# Designing a nanobody against a DUF4296 protein

The target is a DUF4296 domain-containing protein from Saprospiraceae.

Target sequence: MKNFYLFFLFFVIVISCNRDQKKVPIQEDMMVNVLTDLYFVEAYFESLSGNLKDSMIAVKKLEVLAKYGLTDSIFNEAGKYYSRNDKLMEQIENKVVEQVDKLIKVDSLKQKN

Starting nanobody, numbered sequentially along the chain: QVQLVESGGGLVQAEGSLRLSCLVSGDISRTFRLGWYRQAPGKQREFVARIFIADFIFYADSVRGRFTISKDNSKKTLYLQMGSLQPEDTAVYYCRLRSSRVYWGQGTQVTVSS

Here is the predicted structure of the unmutated complex.
């Protein structure tokens, strides 16, 4: 009888509070991938002539976000979150630059033929 | 190859304003970010403001609300509008561009007298 209560108390103690990033609107790795895709959208449309570039970029931004299951509202919230932490945003920016550089280098090697 | 040329520095009274310009020339086809950094005498170079992909703009806490970064792609020019200047803002201000490489301008001196 008394040993049963001791086992019940051990089960209750095992429940620990996990601290995670529940306030983070977009996880860092996903944010890096989203920003990488947006870089290529912007670069493509900046190479085009015409006065509709900004509206075309805006439409493509929403398509990129939808690919990741994101809304514009969540993306703007994530930008605000990361901009409050200068070091964290700098880490994201460096990862995006590295990822874009790798993708451009791979593409140029494929086009040598 | 990319060249950065800063201008607009000078001597200004405290609470005054200055606008810095950074003219970008050369191949800018793979520009990831543009920014301003500064270095005061005897201090390390520090971040001031940057524009990143998707027009994300970030400021150092020390300048937020007083400085405004902007760009004009048609003029290939990066701007820093500096308002409410204090003596602590005295430094050489550098334009920085990140592409596959990092490029720095020569710097422009900003001096804020009390």
């Amino acid at each position: 009888m008394k040993n049963f209560y001791l086992f019940f108390l051990f089960f209750v103690i095992v429940i620990s509070c996990n601290r995670d990033q529940k306030k983070v609107p977009i996880q860092e790795d996903m944010m890096v991938n989203v920003l990488t895709d947006l870089y290529f959208v912007e670069a493509y449309f900046e190479s085009l002539s015409g006065n509709l570039k900004d509206s075309m970029i805006a439409v493509k931004k929403l398509e990129v976000l939808a690919k990741y299951g994101l809304t514009d509202s969540i993306f703007n919230e994530a930008g605000k979150y990361y901009s409050r932490n200068d070091k964290l945003m700098e880490q994201i920016e460096n990862k995006v630059v590295e990822q874009v550089d790798k993708l451009i280098k791979v593409d140029s090697l494929k086009q040598k033929n | 190859q990319v060249q950065l040329v800063e201008s607009g520095g000078g001597l200004v009274q405290a609470e005054g304003s200055l606008r810095l310009s950074c003219l970008v020339s050369g191949d800018i086809s793979r520009t990831f970010r543009l920014g301003w950094y500064r270095q005061a005498p005897g201090k390390q170079r520090e971040f001031v403001a940057r524009i990143f992909i998707a027009d994300f703009i970030f400021y150092a806490d020390s300048v937020r609300g007083r400085f405004t970064i902007s760009k004009d792609n048609s003029k290939k020019t990066l701007y820093l509008q500096m308002g409410s200047l204090q003596p602590e803002d005295t430094a050489v201000y550098y334009c920085r561009l990140r592409s596959s490489r990092v490029y720095w301008g020569q710097g422009t001196q900003v001096t804020v007298s009390s």

All structures and binding effects here are computed predictions, not laboratory measurements.

## The CDR loops against the target's helices

In the binder's CDR2, A54 rests on target L38 and hydrogen-bonds through its backbone to target E42, while F56 lies against target M31, F75 and G79. Weaker or stronger: the binder with A54->K/F56->H?

Prediction: Weaker. The candidate has no reliable pose, so the starting design remains the reference. Lysine may crowd alanine's site, or histidine may suit the nonpolar patch less well.

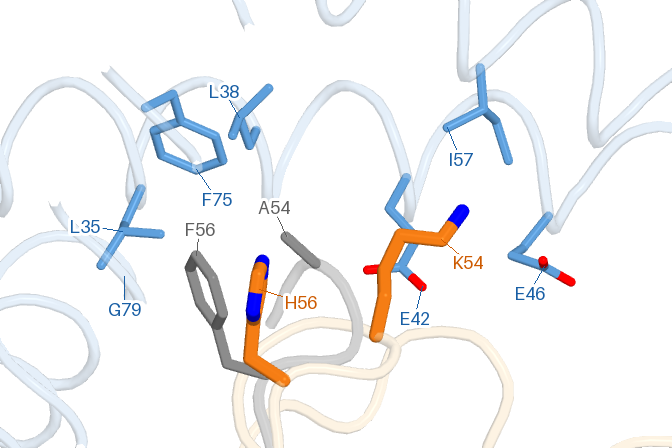
A54->K/F56->H laid onto the earlier pose near target L38, E42 and F75, with old side chains gray, new ones orange and target residues blue. In every panel, a dashed line is a polar contact in that particular model; the description keeps to bonds found in a majority of the models.

In CDR1, binder R30 touches target I104, and binder F32 covers target Y39, V97 and V100. Is R30->G/F32->R worth pursuing for binding?

Prediction: No, it binds worse, and no convincing pose emerges. Glycine removes one side chain while arginine brings charge to a hydrophobic surface, and either could be responsible.

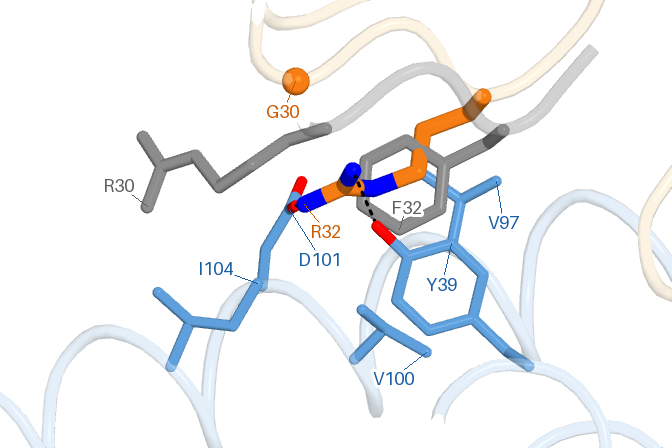
R30->G/F32->R near target Y39, V97, V100 and I104.

Binder F52, in CDR2, contacts target L35, M89, E93 and V96. Binder S100, in CDR3, has no lasting partner. Is binding impaired by F52->Y/S100->R?

Prediction: No, it's preserved, and the reference stays. Tyrosine keeps only target M89, but arginine forms a salt bridge with target D101 and binder F58 reaches target K80. The gains may offset the lost packing.

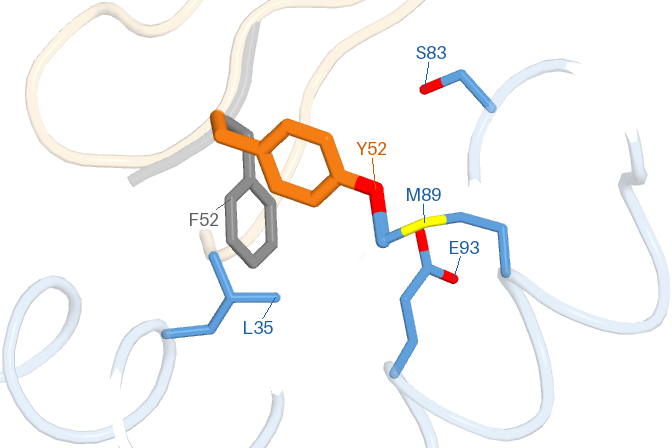
F52->Y beside target L35, M89 and E93, with the old binder laid onto the new pose.

Binder F52 and F56 together span the target from M31 and L35 to F75 and M89. Weaker or stronger: the binder with F52->I/F56->G?

Prediction: Neither, so the reference stands. Isoleucine only grazes the target and glycine makes no consistent contact. Binder R33, R50 and A54 pick up target M89, S83 and K61, respectively, which may compensate for the missing rings.

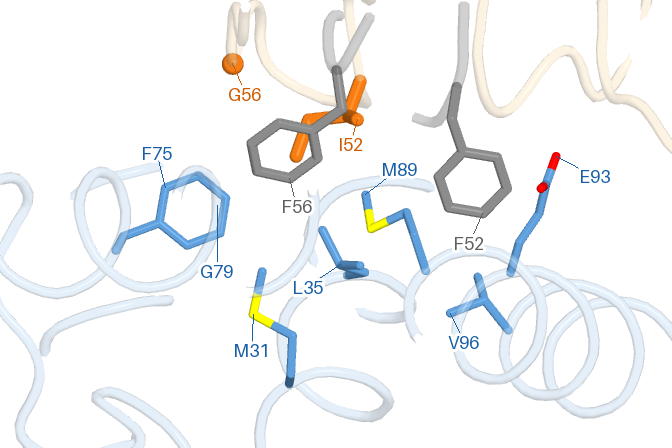
F52->I/F56->G near target M31, L35, F75 and M89.

Binder R50, in CDR2, forms salt bridges with target D86 and E93, and binder A54 sits against target L38. Is R50->L/A54->T worth pursuing?

Prediction: No, it binds worse and cannot be placed with confidence. Leucine cannot pair with the acidic residues, and branched threonine may fit poorly where alanine sat.

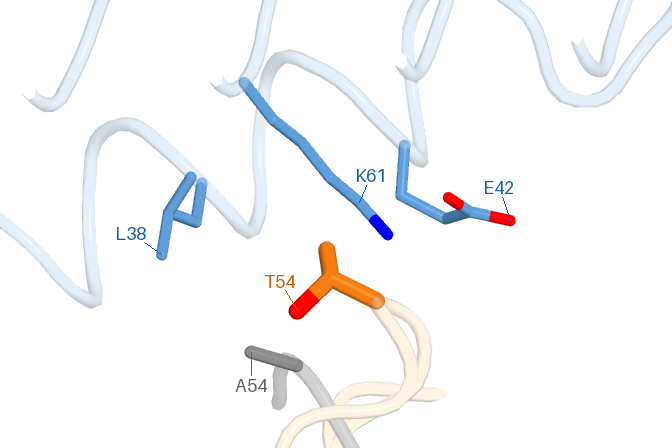
A54->T near target L38, E42 and K61.

Binder R30 meets target I104, while I53 in CDR2 nestles against target L38 and Y39. Is binding impaired by R30->M/I53->F?

Prediction: Yes, impaired, with no dependable pose. Lost charge at binder position 30 or added bulk at 53 could explain it.

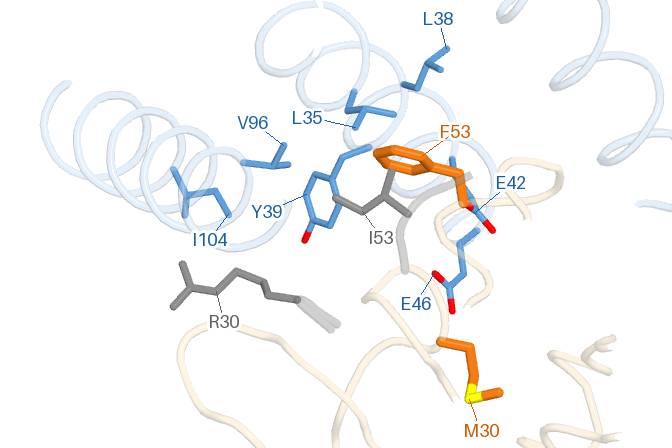
R30->M/I53->F near target L38, Y39 and I104.

Binder F58, in CDR2, lies on target S83 and M89, while binder S100 is unengaged. Weaker or stronger: the binder with F58->Y/S100->P?

Prediction: Neither, and the reference is unchanged. Tyrosine keeps both contacts, proline brushes target V97, and binder I53 adds target L35. The site appears to tolerate the extra hydroxyl.

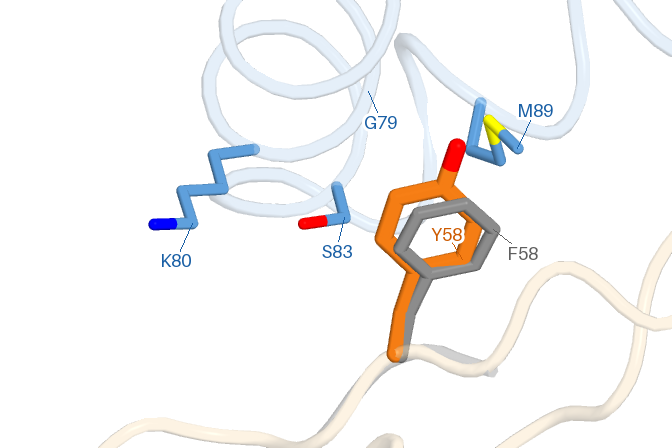
F58->Y beside target S83 and M89, with the old binder laid onto the new pose.

Binder T31, in CDR1, skims target Y39, and binder I53 contacts target L38 and Y39. Is T31->I/I53->P worth pursuing?

Prediction: Yes, it binds far better and becomes the reference. Isoleucine still only skims target Y39, while proline rests on target Y39 and E42. Binder R30 gains target Y39, R50 hydrogen-bonds to target S83, and framework K71 pairs with target E42, although binder F58 leaves target S83. Proline may hold CDR2 in a favorable shape, but its effect cannot be separated from isoleucine's.

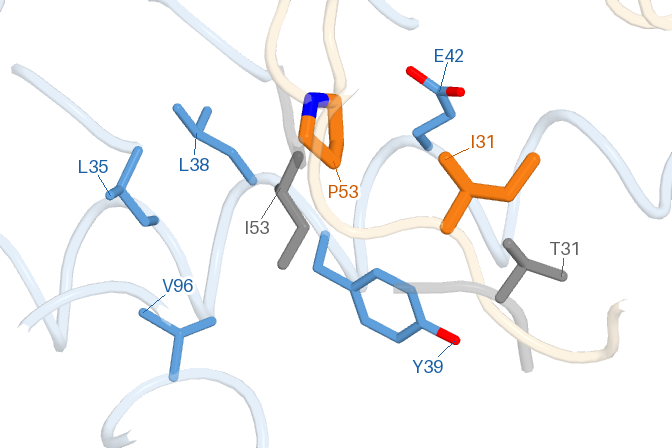
T31->I/I53->P near target L38, Y39 and E42.

## The surface around target Y39

Binder S29, in CDR1, lightly touches target Y39, while binder F32 covers target Y39, V97 and V100. Is binding impaired by S29->T/F32->G?

Prediction: Yes, impaired. Threonine has no stable contact and glycine scarcely reaches target Y39. Binder R50 loses its bond to target S83, and binder R98 its salt bridge to target E93. Uncovering the hydrophobic patch is the likely cost.

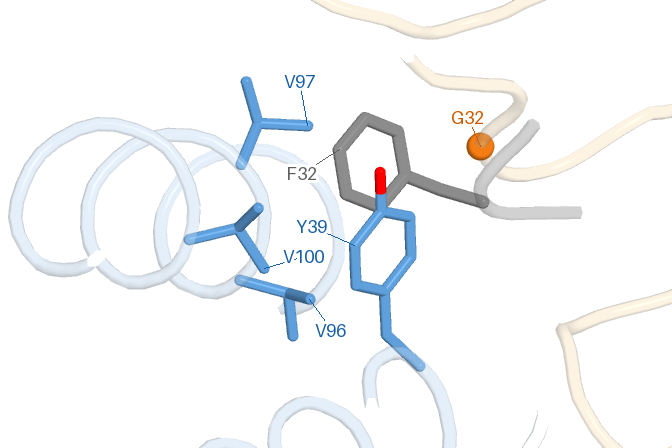
F32->G near target Y39, V97 and V100.

Binder F32 occupies that same patch, and binder F58 now lies against target N76 and G79. Weaker or stronger: the binder with F32->L/F58->D?

Prediction: Weaker. Leucine keeps target Y39 and V97 but trades V100 for V96, and aspartate hydrogen-bonds to target S83. Binder R50 and A54 lose their hydrogen bonds to target S83 and E42. Leucine may be an incomplete substitute for the ring, or charge may be unwelcome at binder position 58.

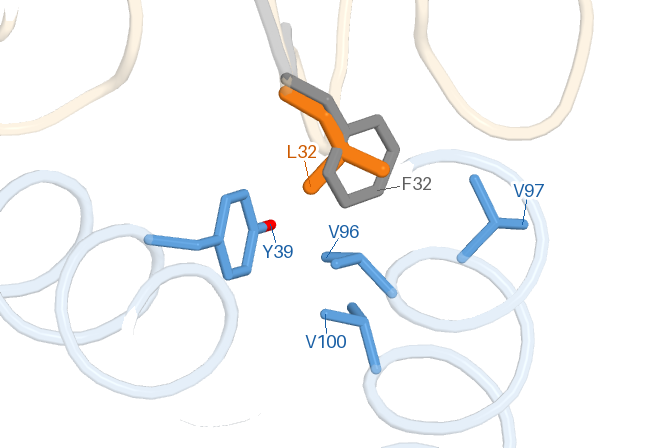
F32->L near target Y39, V96, V97 and V100.

Binder P53 rests on target Y39 and E42, and binder F56 now contacts target L38, K61, L65 and F75. Is P53->L/F56->Q worth pursuing?

Prediction: No, it binds far worse. Leucine touches target L35 and Y39, and glutamine keeps only target F75. The binder's framework loses two links, K71 to target E42 and N73 to target E46. Since glycine was tolerated at binder position 56 in an earlier pair, losing proline's constraint is a plausible cause.

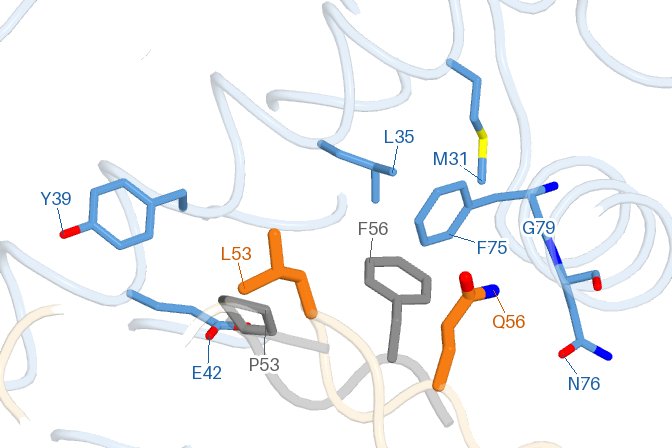
P53->L/F56->Q near target L35, Y39, E42 and F75.

Binder R30 touches target Y39 and I104 and pairs with target D101. Binder R96, in CDR3, pairs with target E93. Is binding impaired by R30->V/R96->W?

Prediction: Yes, severely. Valine retains only target Y39, tryptophan hardly meets target E93, and binder R98 also loses its bridge to that glutamate. Stripping positive charge from opposite this acidic helix probably accounts for the drop.

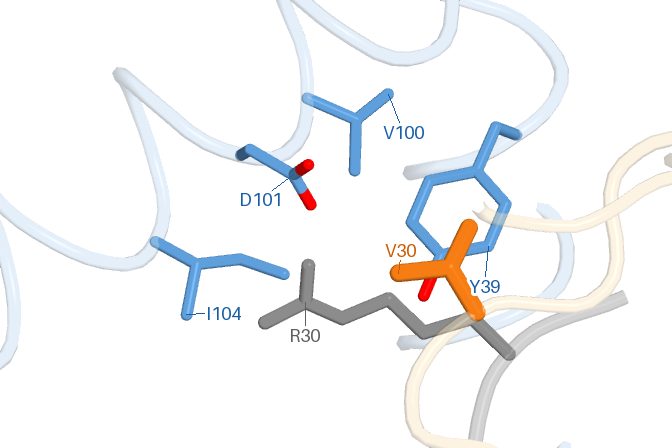
R30->V near target Y39, D101 and I104.

## The stretch from target F75 to D101

Binder F58 lies on target N76 and G79, and binder S100 just brushes target V97. Weaker or stronger: the binder with F58->L/S100->Q?

Prediction: Stronger, making this the new reference. Leucine sits on target G79, and glutamine hydrogen-bonds to target D101. Glutamine's longer reach may help, as may leucine's fit against the helix.

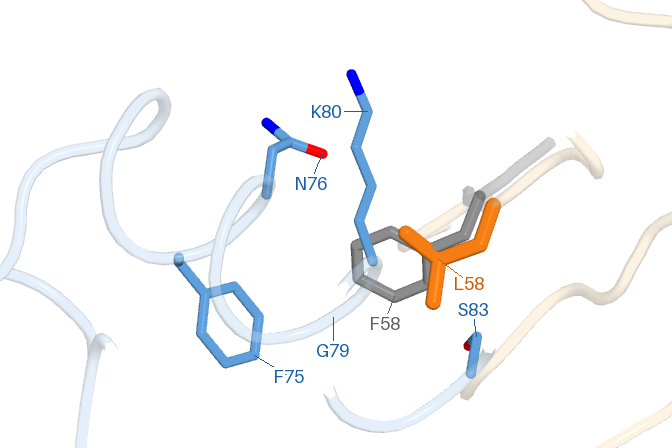
F58->L near target N76, G79 and S83.

Binder R33, in CDR1, forms a salt bridge with target E93. Binder D55, in CDR2, sits near the likewise negative target E42. Is R33->A/D55->N worth pursuing?

Prediction: Yes, it binds better and takes over as the reference. Both new residues make only glancing contacts. Binder R50 gives up target S83 and bridges to target E93, while framework Y37 hydrogen-bonds to target D86. Asparagine probably relieves repulsion, and alanine may ease the crowding of arginines around target E93.

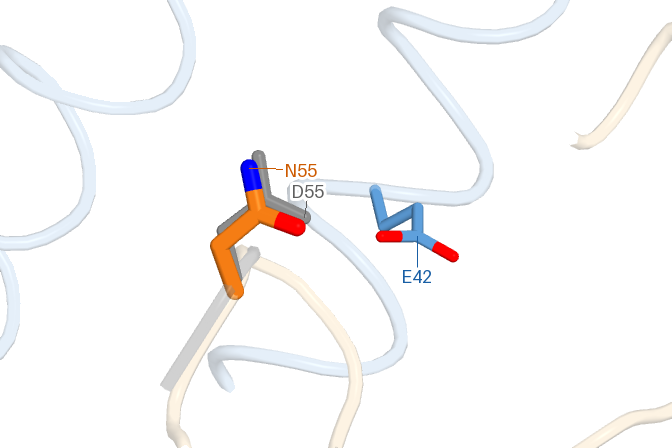
D55->N beside target E42.

Binder F56 now contacts target L35 and F75. Binder R98, in CDR3, lies along target E93, N94 and V97, with a salt bridge to the first and a hydrogen bond to the second. Is binding impaired by F56->P/R98->Y?

Prediction: Yes, impaired. Proline touches target L38, K61 and F75. Tyrosine keeps the packing and hydrogen bond and adds target E90, but cannot form a salt bridge. Binder R50 loses its bridges to target D86 and E93, and binder D61 its bridge to target R84. The added packing apparently fails to replace these charge pairs.

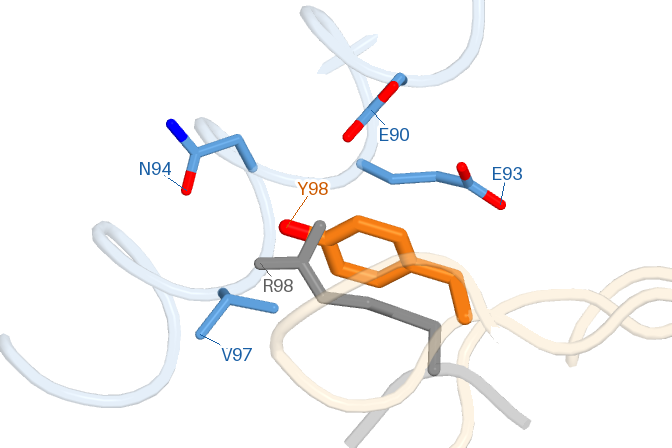
R98->Y near target E90, E93, N94 and V97.

Binder N55 grazes target E42 and K61, while binder R98 holds target E93, N94 and V97. Weaker or stronger: the binder with N55->R/R98->Y?

Prediction: Much weaker. The new arginine pairs with target E46 and D54, and tyrosine keeps the bond to target N94, yet binder R50 again loses both salt bridges. That recurring loss points toward R98->Y, though the substitution is never tested alone.

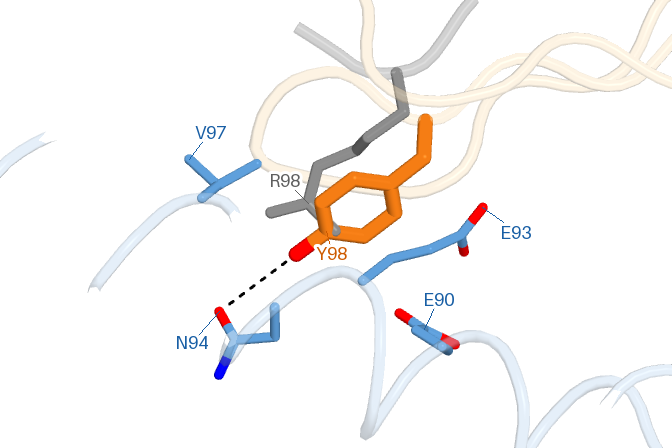
R98->Y along target E93, N94 and V97.

In CDR3, binder S99 skims target V97 and binder Q100 hydrogen-bonds to target D101. Is S99->A/Q100->K worth pursuing?

Prediction: Not for binding; it's unchanged, and the reference stays. Alanine still skims target V97, while lysine only brushes target V97 and D101. The lost hydrogen bond therefore seems dispensable.

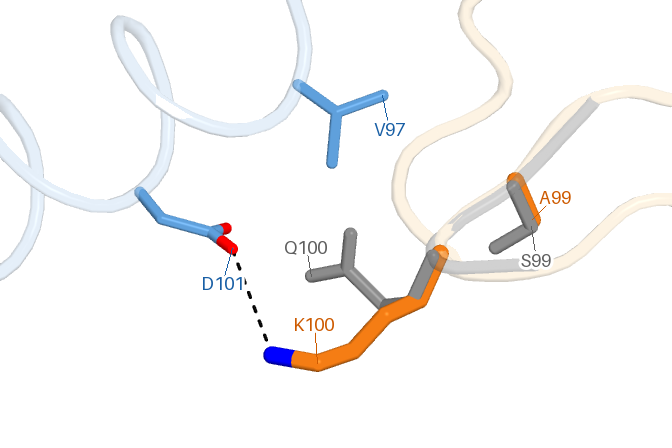
S99->A/Q100->K near target V97 and D101.

Binder F56 rests on target L35 and F75, and binder L58 on target G79 and S83. Is binding impaired by F56->I/L58->I?

Prediction: No, it's preserved, without displacing the reference. Binder I56 meets target L38, K61 and F75, and binder I58 meets target N76, G79 and K80. Binder Y37 and R50 let go of target D86, but new contacts, including binder F52 on target M31, may compensate.

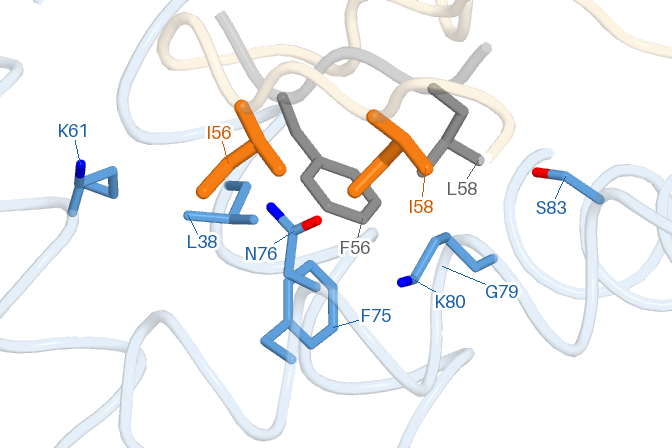
F56->I/L58->I near target L38, F75, G79 and K80.

Binder L58 contacts target G79 and S83, and its neighbor Y59 only grazes target S83. Weaker or stronger: the binder with L58->I/Y59->R?

Prediction: Neither. Isoleucine keeps both contacts and adds target M89, while arginine makes a backbone hydrogen bond to target S83. Binder R64 no longer sits near the like-charged target R84. The contacts do not explain why these apparent gains bring no benefit.

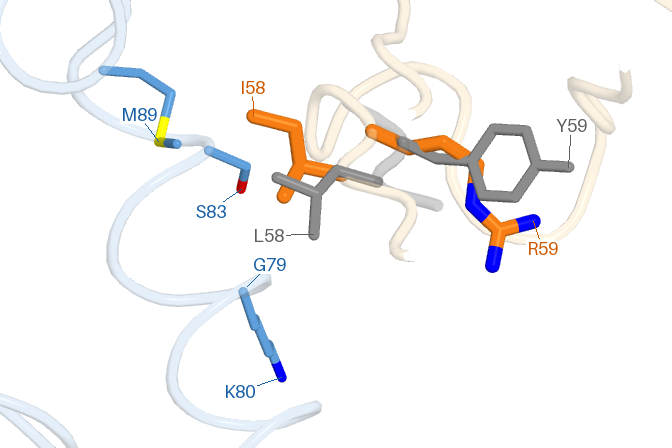
L58->I/Y59->R near target G79, S83 and M89.

## The whole interface

The best design carries T31->I/R33->A/I53->P/D55->N/F58->L/S100->Q. It has a confidently modelled interface and is predicted to bind far better than the start.

Final sequence: QVQLVESGGGLVQAEGSLRLSCLVSGDISRIFALGWYRQAPGKQREFVARIFPANFILYADSVRGRFTISKDNSKKTLYLQMGSLQPEDTAVYYCRLRSQRVYWGQGTQVTVSS

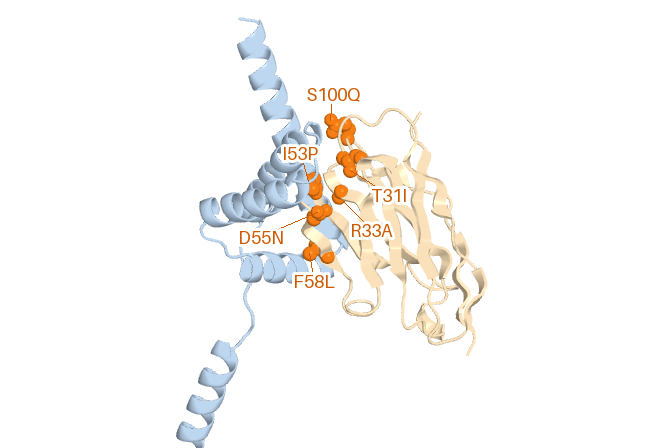
The final complex, with the target pale blue, the binder pale orange and side chains that differ from the start as orange spheres.

Because every candidate changes two residues, individual preferences remain inferences. The predictions favor an aromatic ring at binder position 32, covering target Y39, V97 and V100. They also favor arginines along the target's acidic face: binder R30 opposite D101, R50 opposite D86 and E93, and R96 and R98 opposite E93. Every candidate replacing one of these binder residues fares worse. Positive charge is not a general remedy, however, since the best design does without binder R33 and extra arginines bring no predicted gain.

Near target L38, Y39 and E42, the predictions favor compact P53 and A54 and neutral N55 in the binder, supported by framework K71 and N73 against target E42 and E46. Binder positions 52, 56 and 58 suit nonpolar side chains but allow some variety, and position 100 is permissive. The changes to avoid are removing the ring at binder position 32, enlarging 53 or 54, placing an acid at 55 or 58, and trading the key arginines for uncharged side chains.